Tuning a nanobody against a barrier-to-autointegration factor-like protein

The binder covers a partly helical surface of a barrier-to-autointegration factor-like protein from jawed vertebrates. Leucines, a glycine and aromatic side chains form a nonpolar patch, with lysines and acidic residues in the helices and loops nearby.

Target sequence: MEFRGSVTNEFSKGKEYYEAETMTNTSQKHKNFVGEPMKEKSVKELAGIGIVLGGRLEEKGFLKAKDVLGQFLLLKQDRDSFKNWLHQVCFARNKQSEDCYRCLREWCDSFI

Starting binder, a 112-residue nanobody: EVQLVESGGGLVQAGGSLRLSCVASGITISDDVLAWYRQPPGNERDWVATIVEVGTAYADSVKGRFTVSRDNAKNTLYLQMNSLEPEDTATYYCWDAVYVIWGQGTLVTVSS

Predicted structure:
Amino acid sequence: MEFRGSVTNEFSKGKEYYEAETMTNTSQKHKNFVGEPMKEKSVKELAGIGIVLGGRLEEKGFLKAKDVLGQFLLLKQDRDSFKNWLHQVCFARNKQSEDCYRCLREWCDSFI
Amino acid sequence: EVQLVESGGGLVQAGGSLRLSCVASGITISDDVLAWYRQPPGNERDWVATIVEVGTAYADSVKGRFTVSRDNAKNTLYLQMNSLEPEDTATYYCWDAVYVIWGQGTLVTVSS
């Protein structure tokens, strides 16, 4: 999300806080996700997948992280194929799809 | 208690067929991400096939010869193996992503 407005100080502080919190949340989401079996966790618990992308995934029938893992495995864990699919299904941008890819890859490395 | 139990392995001549079964208990597998892996003697575990709710994928070495399927009423995952080759000799394992559990394996030996 790109947010711009006429109140530059407030938006600048909001954007800076959002970006810092997003980076912190993504790193923490990654650690939390790869440390245990995913079971029935929501897609929104995947690194890189927030409320907006998660909502789009849910609209397409991918409600849980296991549904995205299923697609990742169908694509044979290929980075470019998976990132392209994620862009097609929920309009994930490069950073978001890279974070999600790394999250699933590390999870698979730990549990397969 | 959650368990996966493979069966159907055995000795078969090259060109033959076998059907492996993986019966799940303690869980319902109808919408889980499931896979078959195999471990040839003295080698690492290799991916064979994945099945999800709406799709399947296969390793290149087995594509066209192996078919993964499931019977939700019997809570069972299958691997139909046709045109078997000596290099298919391995212990075959089923795997469930949701609970991160492996079966104990069933040995398939393909003689030339």

Numbering is sequential along each chain. All structures and binding outcomes here are computer predictions, not measurements.

At the start, Asp31 and Asp32 in the binder's first recognition loop, CDR1, form salt bridges with target Lys66. CDR2 lies against target Gly70, Leu73 and Leu74, while CDR3 reaches the target loop around Lys39 and the nonpolar Trp107, Phe111 and Ile112. Each mutant is made from, and compared with, the best binder so far, called the incumbent.

What happens to affinity when V52F and W95F are introduced?

Prediction: Affinity falls sharply. In the incumbent, Val52 rests on target Gly70 and Leu74, while Trp95 touches target Leu73, Trp107 and Ile112 and hydrogen-bonds to the Phe111 backbone. Phenylalanine could crowd the first site and cannot donate that bond at the second, but the mutant has no reliable pose to confirm either idea.

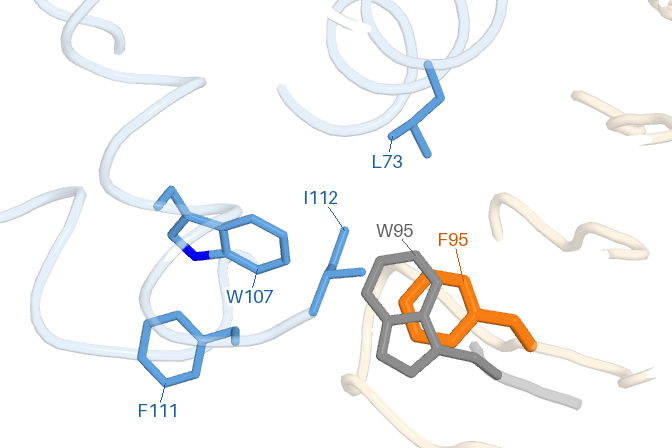
W95F beside target Leu73, Trp107, Phe111 and Ile112, with the old side chain gray, the new one orange and target residues blue. Only one of the repeated predictions is pictured each time, with dashes for its possible hydrogen bonds; the text counts only contacts that most of the models share.

True or false: D31S, V33P and A57L together strengthen binding.

Prediction: True, binding improves, and this mutant becomes the incumbent. Binder Ser31 replaces the salt bridge to target Lys66 with a hydrogen bond. Pro33 meets target Leu69 where valine met Gly70, and Leu57 keeps alanine's contact with target Leu74. Proline may stiffen CDR1 and leucine may bury more surface, though no change can take sole credit. The gain comes despite contacts lost elsewhere with target Lys76 and Ile112, and a new closeness between binder Glu53 and target Asp67, both negative.

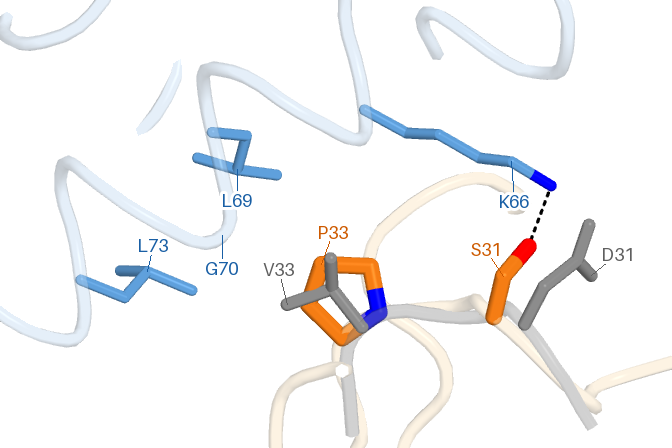
V33P and D31S with target Lys66, Leu69, Gly70 and Leu73.

Would swapping the incumbent for the P33N, V54Y, L57Y mutant improve binding?

Prediction: No, a large setback. The incumbent's Pro33 and Leu57 sit against target Leu69 and Leu74, and its Val54 only grazes target Gln71 and Leu74. A polar asparagine and bulky tyrosines may suit this surface poorly, but the mutant cannot be placed with confidence.

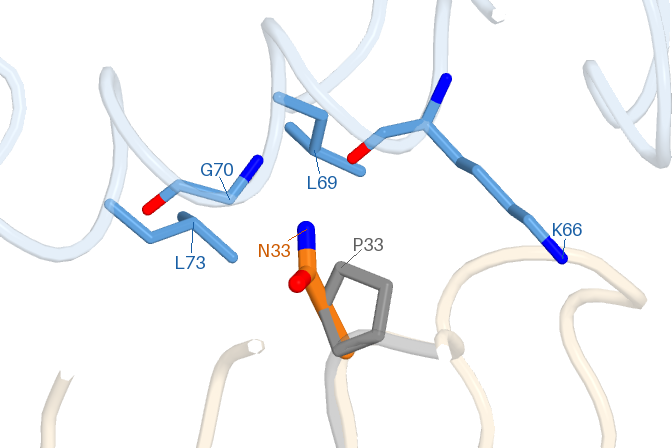
P33N, laid onto the incumbent's pose, with target Lys66, Leu69, Gly70 and Leu73.

Does Y99V reduce the binder's affinity?

Prediction: Yes, affinity seems to decrease. Binder Tyr99, in CDR3, lies along target Lys39 and hydrogen-bonds to Glu40, whereas valine merely brushes target Pro37. Binder Val98 also loses contact with target Met38. This lone change suggests that tyrosine's reach and hydroxyl are useful here.

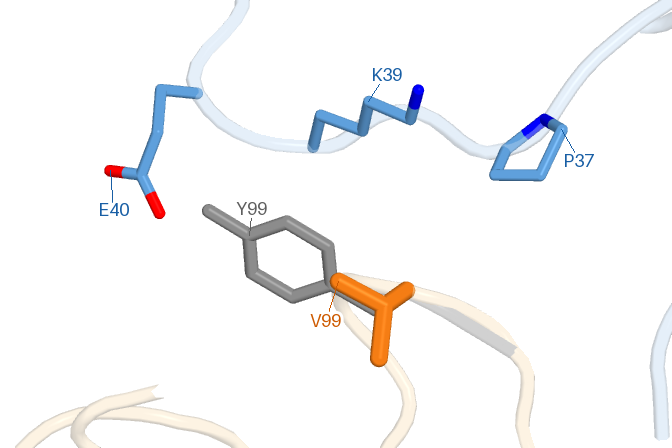
Y99V with target Pro37, Lys39 and Glu40.

Are L57A and V98I worth making together?

Prediction: Probably not; binding is expected to fall steeply. Binder Ala57 still reaches target Leu74, with less side chain to bury. Ile98 keeps valine's contacts with target Lys39 and Lys66, but loses the Met38 contact and the backbone hydrogen bond to Lys39. Its extra bulk may push the backbones apart, although either change could be responsible for the fall.

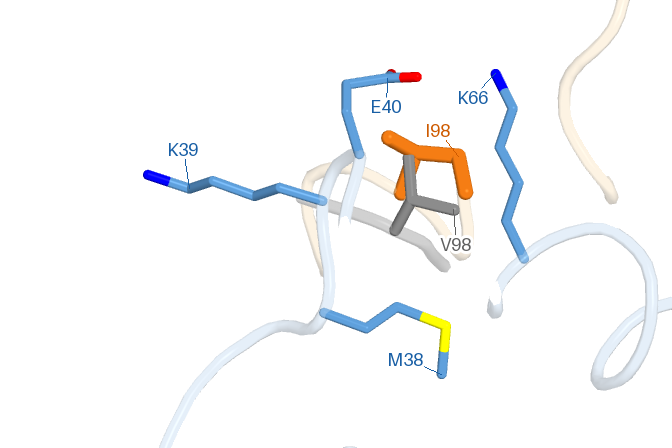
V98I with target Met38, Lys39, Glu40 and Lys66.

Is the P33R, A97Q mutant affinity-enhancing, affinity-reducing or neutral?

Prediction: Strongly affinity-reducing. Binder Pro33 rests on target Leu69, and Ala97 in CDR3 lightly touches target Leu69 and Trp107. Long, polar side chains may be hard to accommodate beside these nonpolar residues, though the mutant's pose is too uncertain to show it.

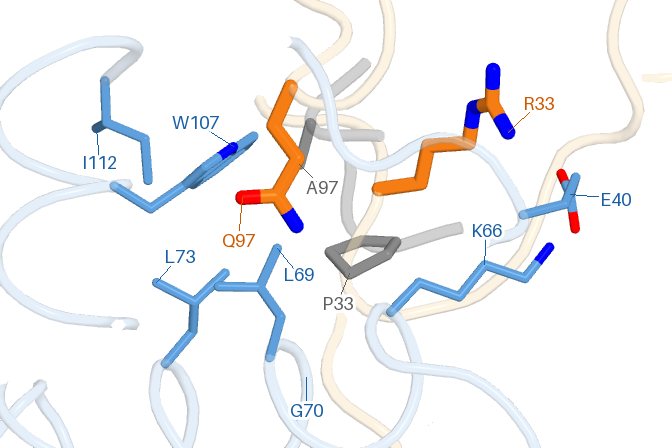
A97Q and P33R, laid onto the incumbent's pose, with target residues including Lys66, Leu69, Leu73 and Trp107.

What happens to affinity with G55I and Y99E?

Prediction: Affinity falls. Binder Ile55, in CDR2, settles on target Leu74, which glycine hardly reached. Glu99 forms a salt bridge with target Lys39 but gives up tyrosine's packing and its hydrogen bond to Glu40. Elsewhere, the binder gains contacts with target Trp107 and Ile112 and loses others with Leu69 and Met38. The salt bridge may not repay the loss of tyrosine, but G55I could also contribute.

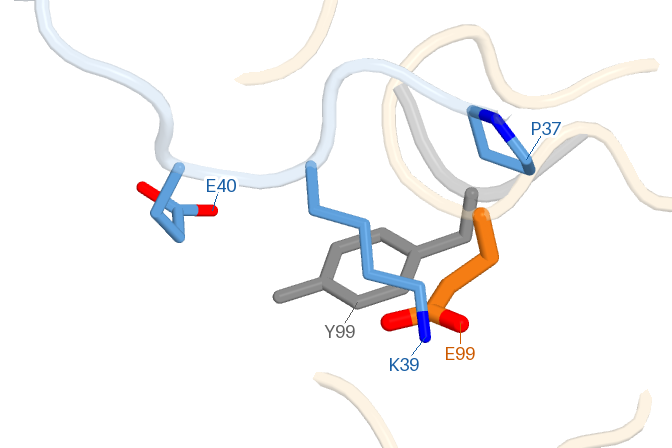
Y99E with target Pro37, Lys39 and Glu40.

True or false: V52T with E53S strengthens binding.

Prediction: True, binding improves, and both CDR2 changes are carried forward. Binder Thr52 keeps valine's contact with target Gly70 but not with Leu74. Ser53 only grazes target Asp67, where glutamate had brought a like charge close. Relief of that repulsion is a plausible cause, although the two changes are made together.

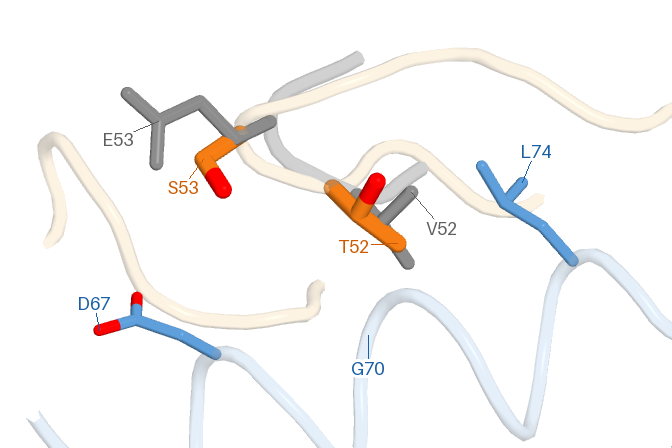
V52T and E53S with target Asp67, Gly70 and Leu74.

Would the T52V, L57A mutant improve on the incumbent?

Prediction: No, a major setback. Binder Val52 regains target Leu74, while Ala57 keeps Leu74 but loses the contact that leucine now makes with target Lys76. Binder Val98 also loses its packing and backbone hydrogen bond with target Met38, and contacts regained by the framework apparently do not compensate. Both mutants carrying L57A fare badly, which hints that leucine matters without proving it.

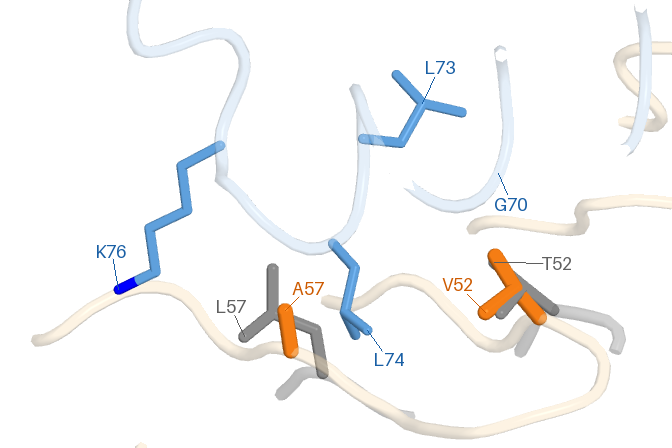
T52V and L57A with target Gly70, Leu73, Leu74 and Lys76.

Do P33W, S53A and L57V reduce affinity?

Prediction: Yes, affinity seems to drop greatly. Tryptophan may be too large for proline's place against target Leu69, and valine may be too short to span target Leu74 and Lys76. Binder Ser53 has only a faint contact with target Asp67 to lose. With no dependable pose, these remain guesses.

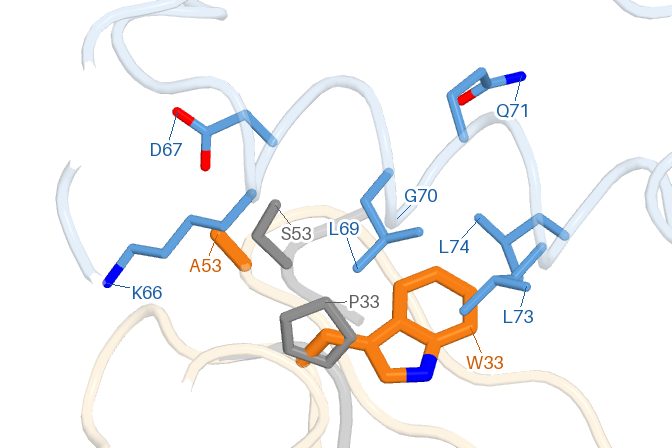
P33W and S53A with target residues including Lys66, Asp67, Leu69 and Gly70.

Is the combination of D32Y, L57Q and V98E worth making?

Prediction: Probably not; much weaker binding is expected. The changes remove the acid that pairs with target Lys66, put a polar group where binder Leu57 meets target Leu74 and Lys76, and add a charge where binder Val98 lies close against the target backbone. Any of these could be costly, and the mutant's own contacts are uncertain.

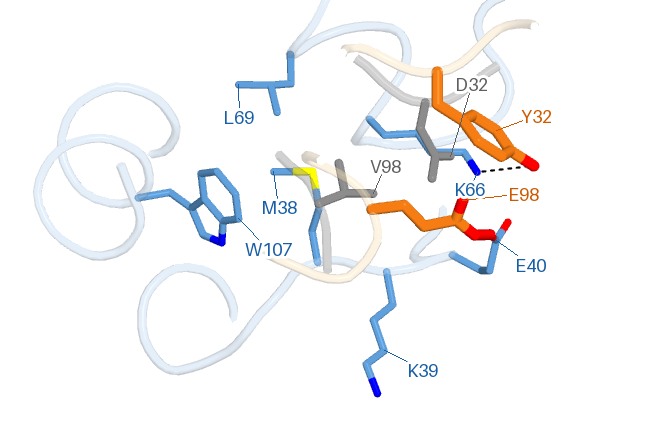
V98E and D32Y with target residues including Met38, Lys39, Glu40 and Lys66.

How should the S53P, G55K, L57F mutant be classed: affinity-enhancing, affinity-reducing or neutral?

Prediction: Affinity-reducing, by a wide margin. In the incumbent, Ser53 and Gly55 just brush target Asp67 and Leu74, and Leu57 rests on target Leu74 and Lys76. Adding a proline and removing a glycine could reshape CDR2, and phenylalanine adds bulk, but no trustworthy pose emerges to settle the cause.

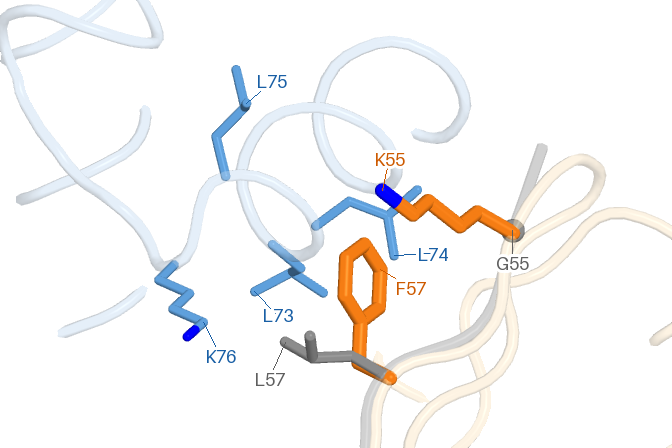
L57F and G55K, laid onto the incumbent's pose, with target Leu73, Leu74, Leu75 and Lys76.

What happens to affinity when T52D, G55D and V98T are introduced?

Prediction: Affinity falls steeply. The aspartates bring charge to binder positions that face target Gly70 and Leu74, neither of which can balance it. Threonine keeps the shape of binder Val98 but makes polar a side chain that touches target Met38, Lys39 and Lys66. Burying these groups may be costly, though the mutant cannot be reliably positioned.

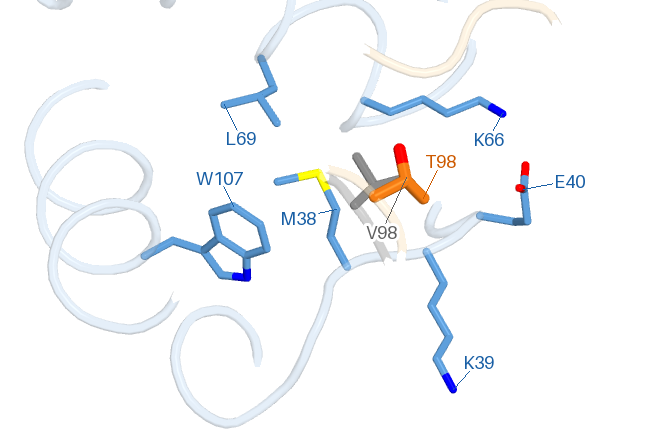
V98T, laid onto the incumbent's pose, with target residues including Met38, Lys39, Glu40 and Lys66.

True or false: P33I, V54S and V98E strengthen binding.

Prediction: False; binding gets far weaker. Binder Val54 scarcely reaches target Gln71 and Leu74, so suspicion falls more on losing Pro33 against target Leu69, or on placing a long, charged side chain against target Met38 and Lys39. The mutant's pose is too doubtful to tell these apart.

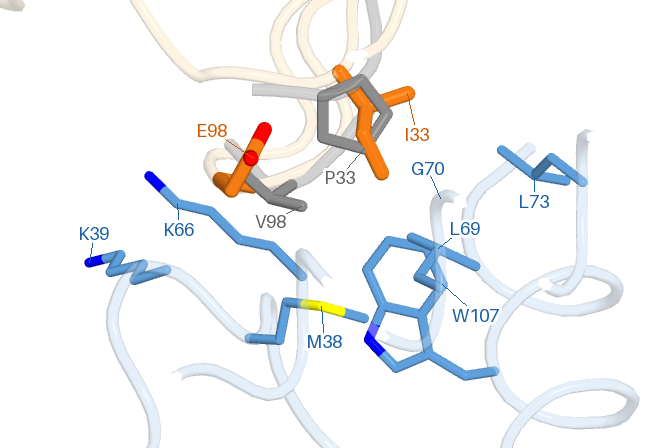
V98E and P33I with target residues including Met38, Lys39, Lys66 and Leu69.

Would swapping the incumbent for the V98A mutant improve binding?

Prediction: Yes, an improvement, and it becomes the incumbent. Binder Ala98 gives up valine's packing against target Met38, yet keeps the backbone hydrogen bonds to Met38 and Lys39 and still touches Lys39 and Lys66. Binder Asp32 and Pro33 both gain packing against target Lys66. The smaller side chain may let CDR1 settle closer while the backbones stay paired.

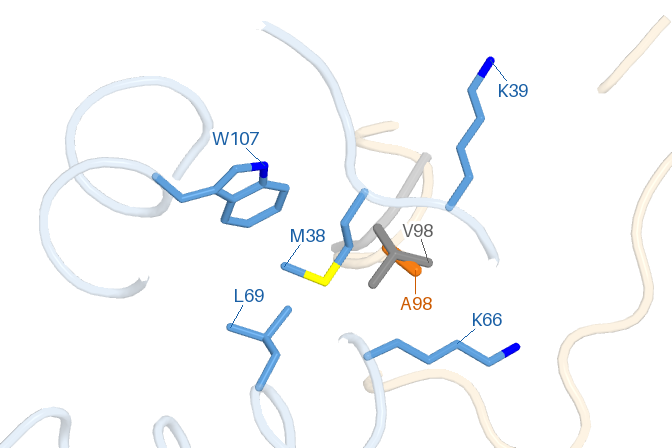
V98A with target Met38, Lys39, Lys66, Leu69 and Trp107.

Does A97G reduce the binder's affinity?

Prediction: No, affinity seems steady, and the incumbent stays. Binder Ala97 only skims target Leu69, Leu73 and Trp107, and glycine still skims Leu69 and Trp107. Binder Trp95 gains a contact with target Leu73, while CDR1 loses some packing against target Lys66 and Gly70. The methyl group appears to matter little.

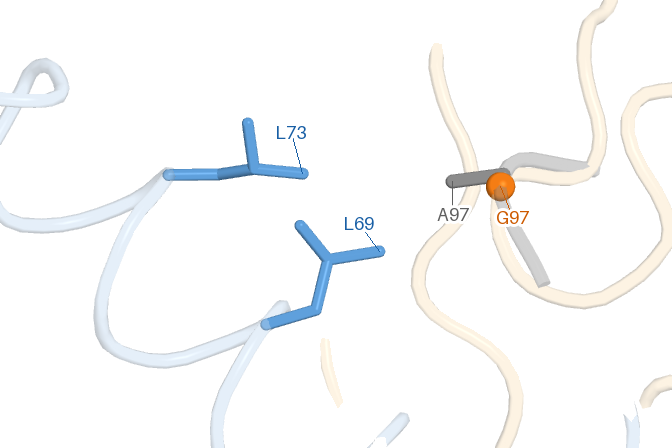
A97G with target Leu69 and Leu73.

The best design overall is the V98A mutant, which also carries D31S, V33P, V52T, E53S and A57L. It is predicted to bind far better than the starting nanobody, and its interface is modelled with confidence.

Final binder: EVQLVESGGGLVQAGGSLRLSCVASGITISSDPLAWYRQPPGNERDWVATITSVGTLYADSVKGRFTVSRDNAKNTLYLQMNSLEPEDTATYYCWDAAYVIWGQGTLVTVSS

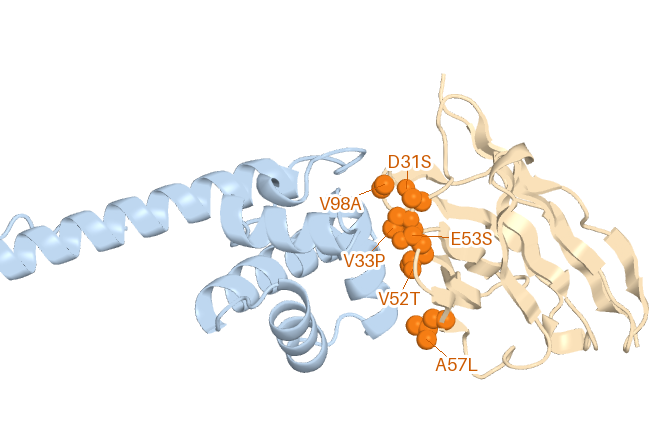
The final complex, with the target pale blue, the binder pale orange and side chains that differ from the start as orange spheres.

Against this target, the predictions favor a CDR3 that pairs its backbone with target Met38 and Lys39. Alanine does better than valine at binder position 98, and tyrosine does better than valine at 99, where it lies along target Lys39 and hydrogen-bonds to Glu40. Single changes support both preferences. Nearby, binder Trp95 and Val100 supply nonpolar cover for target Ile112, Pro37, Trp107 and Phe111.

The remaining preferences come from combined changes and are less certain. On the binder, they are an acid at 32 for target Lys66, proline at 33 against target Leu69 and Gly70, a compact threonine at 52, a neutral serine at 53 near target Asp67, and leucine at 57 by target Leu74 and Lys76. The predictions discourage bulky or charged replacements at binder positions 33, 52 and 55, shortening or enlarging Leu57, and crowding position 98 with a longer side chain.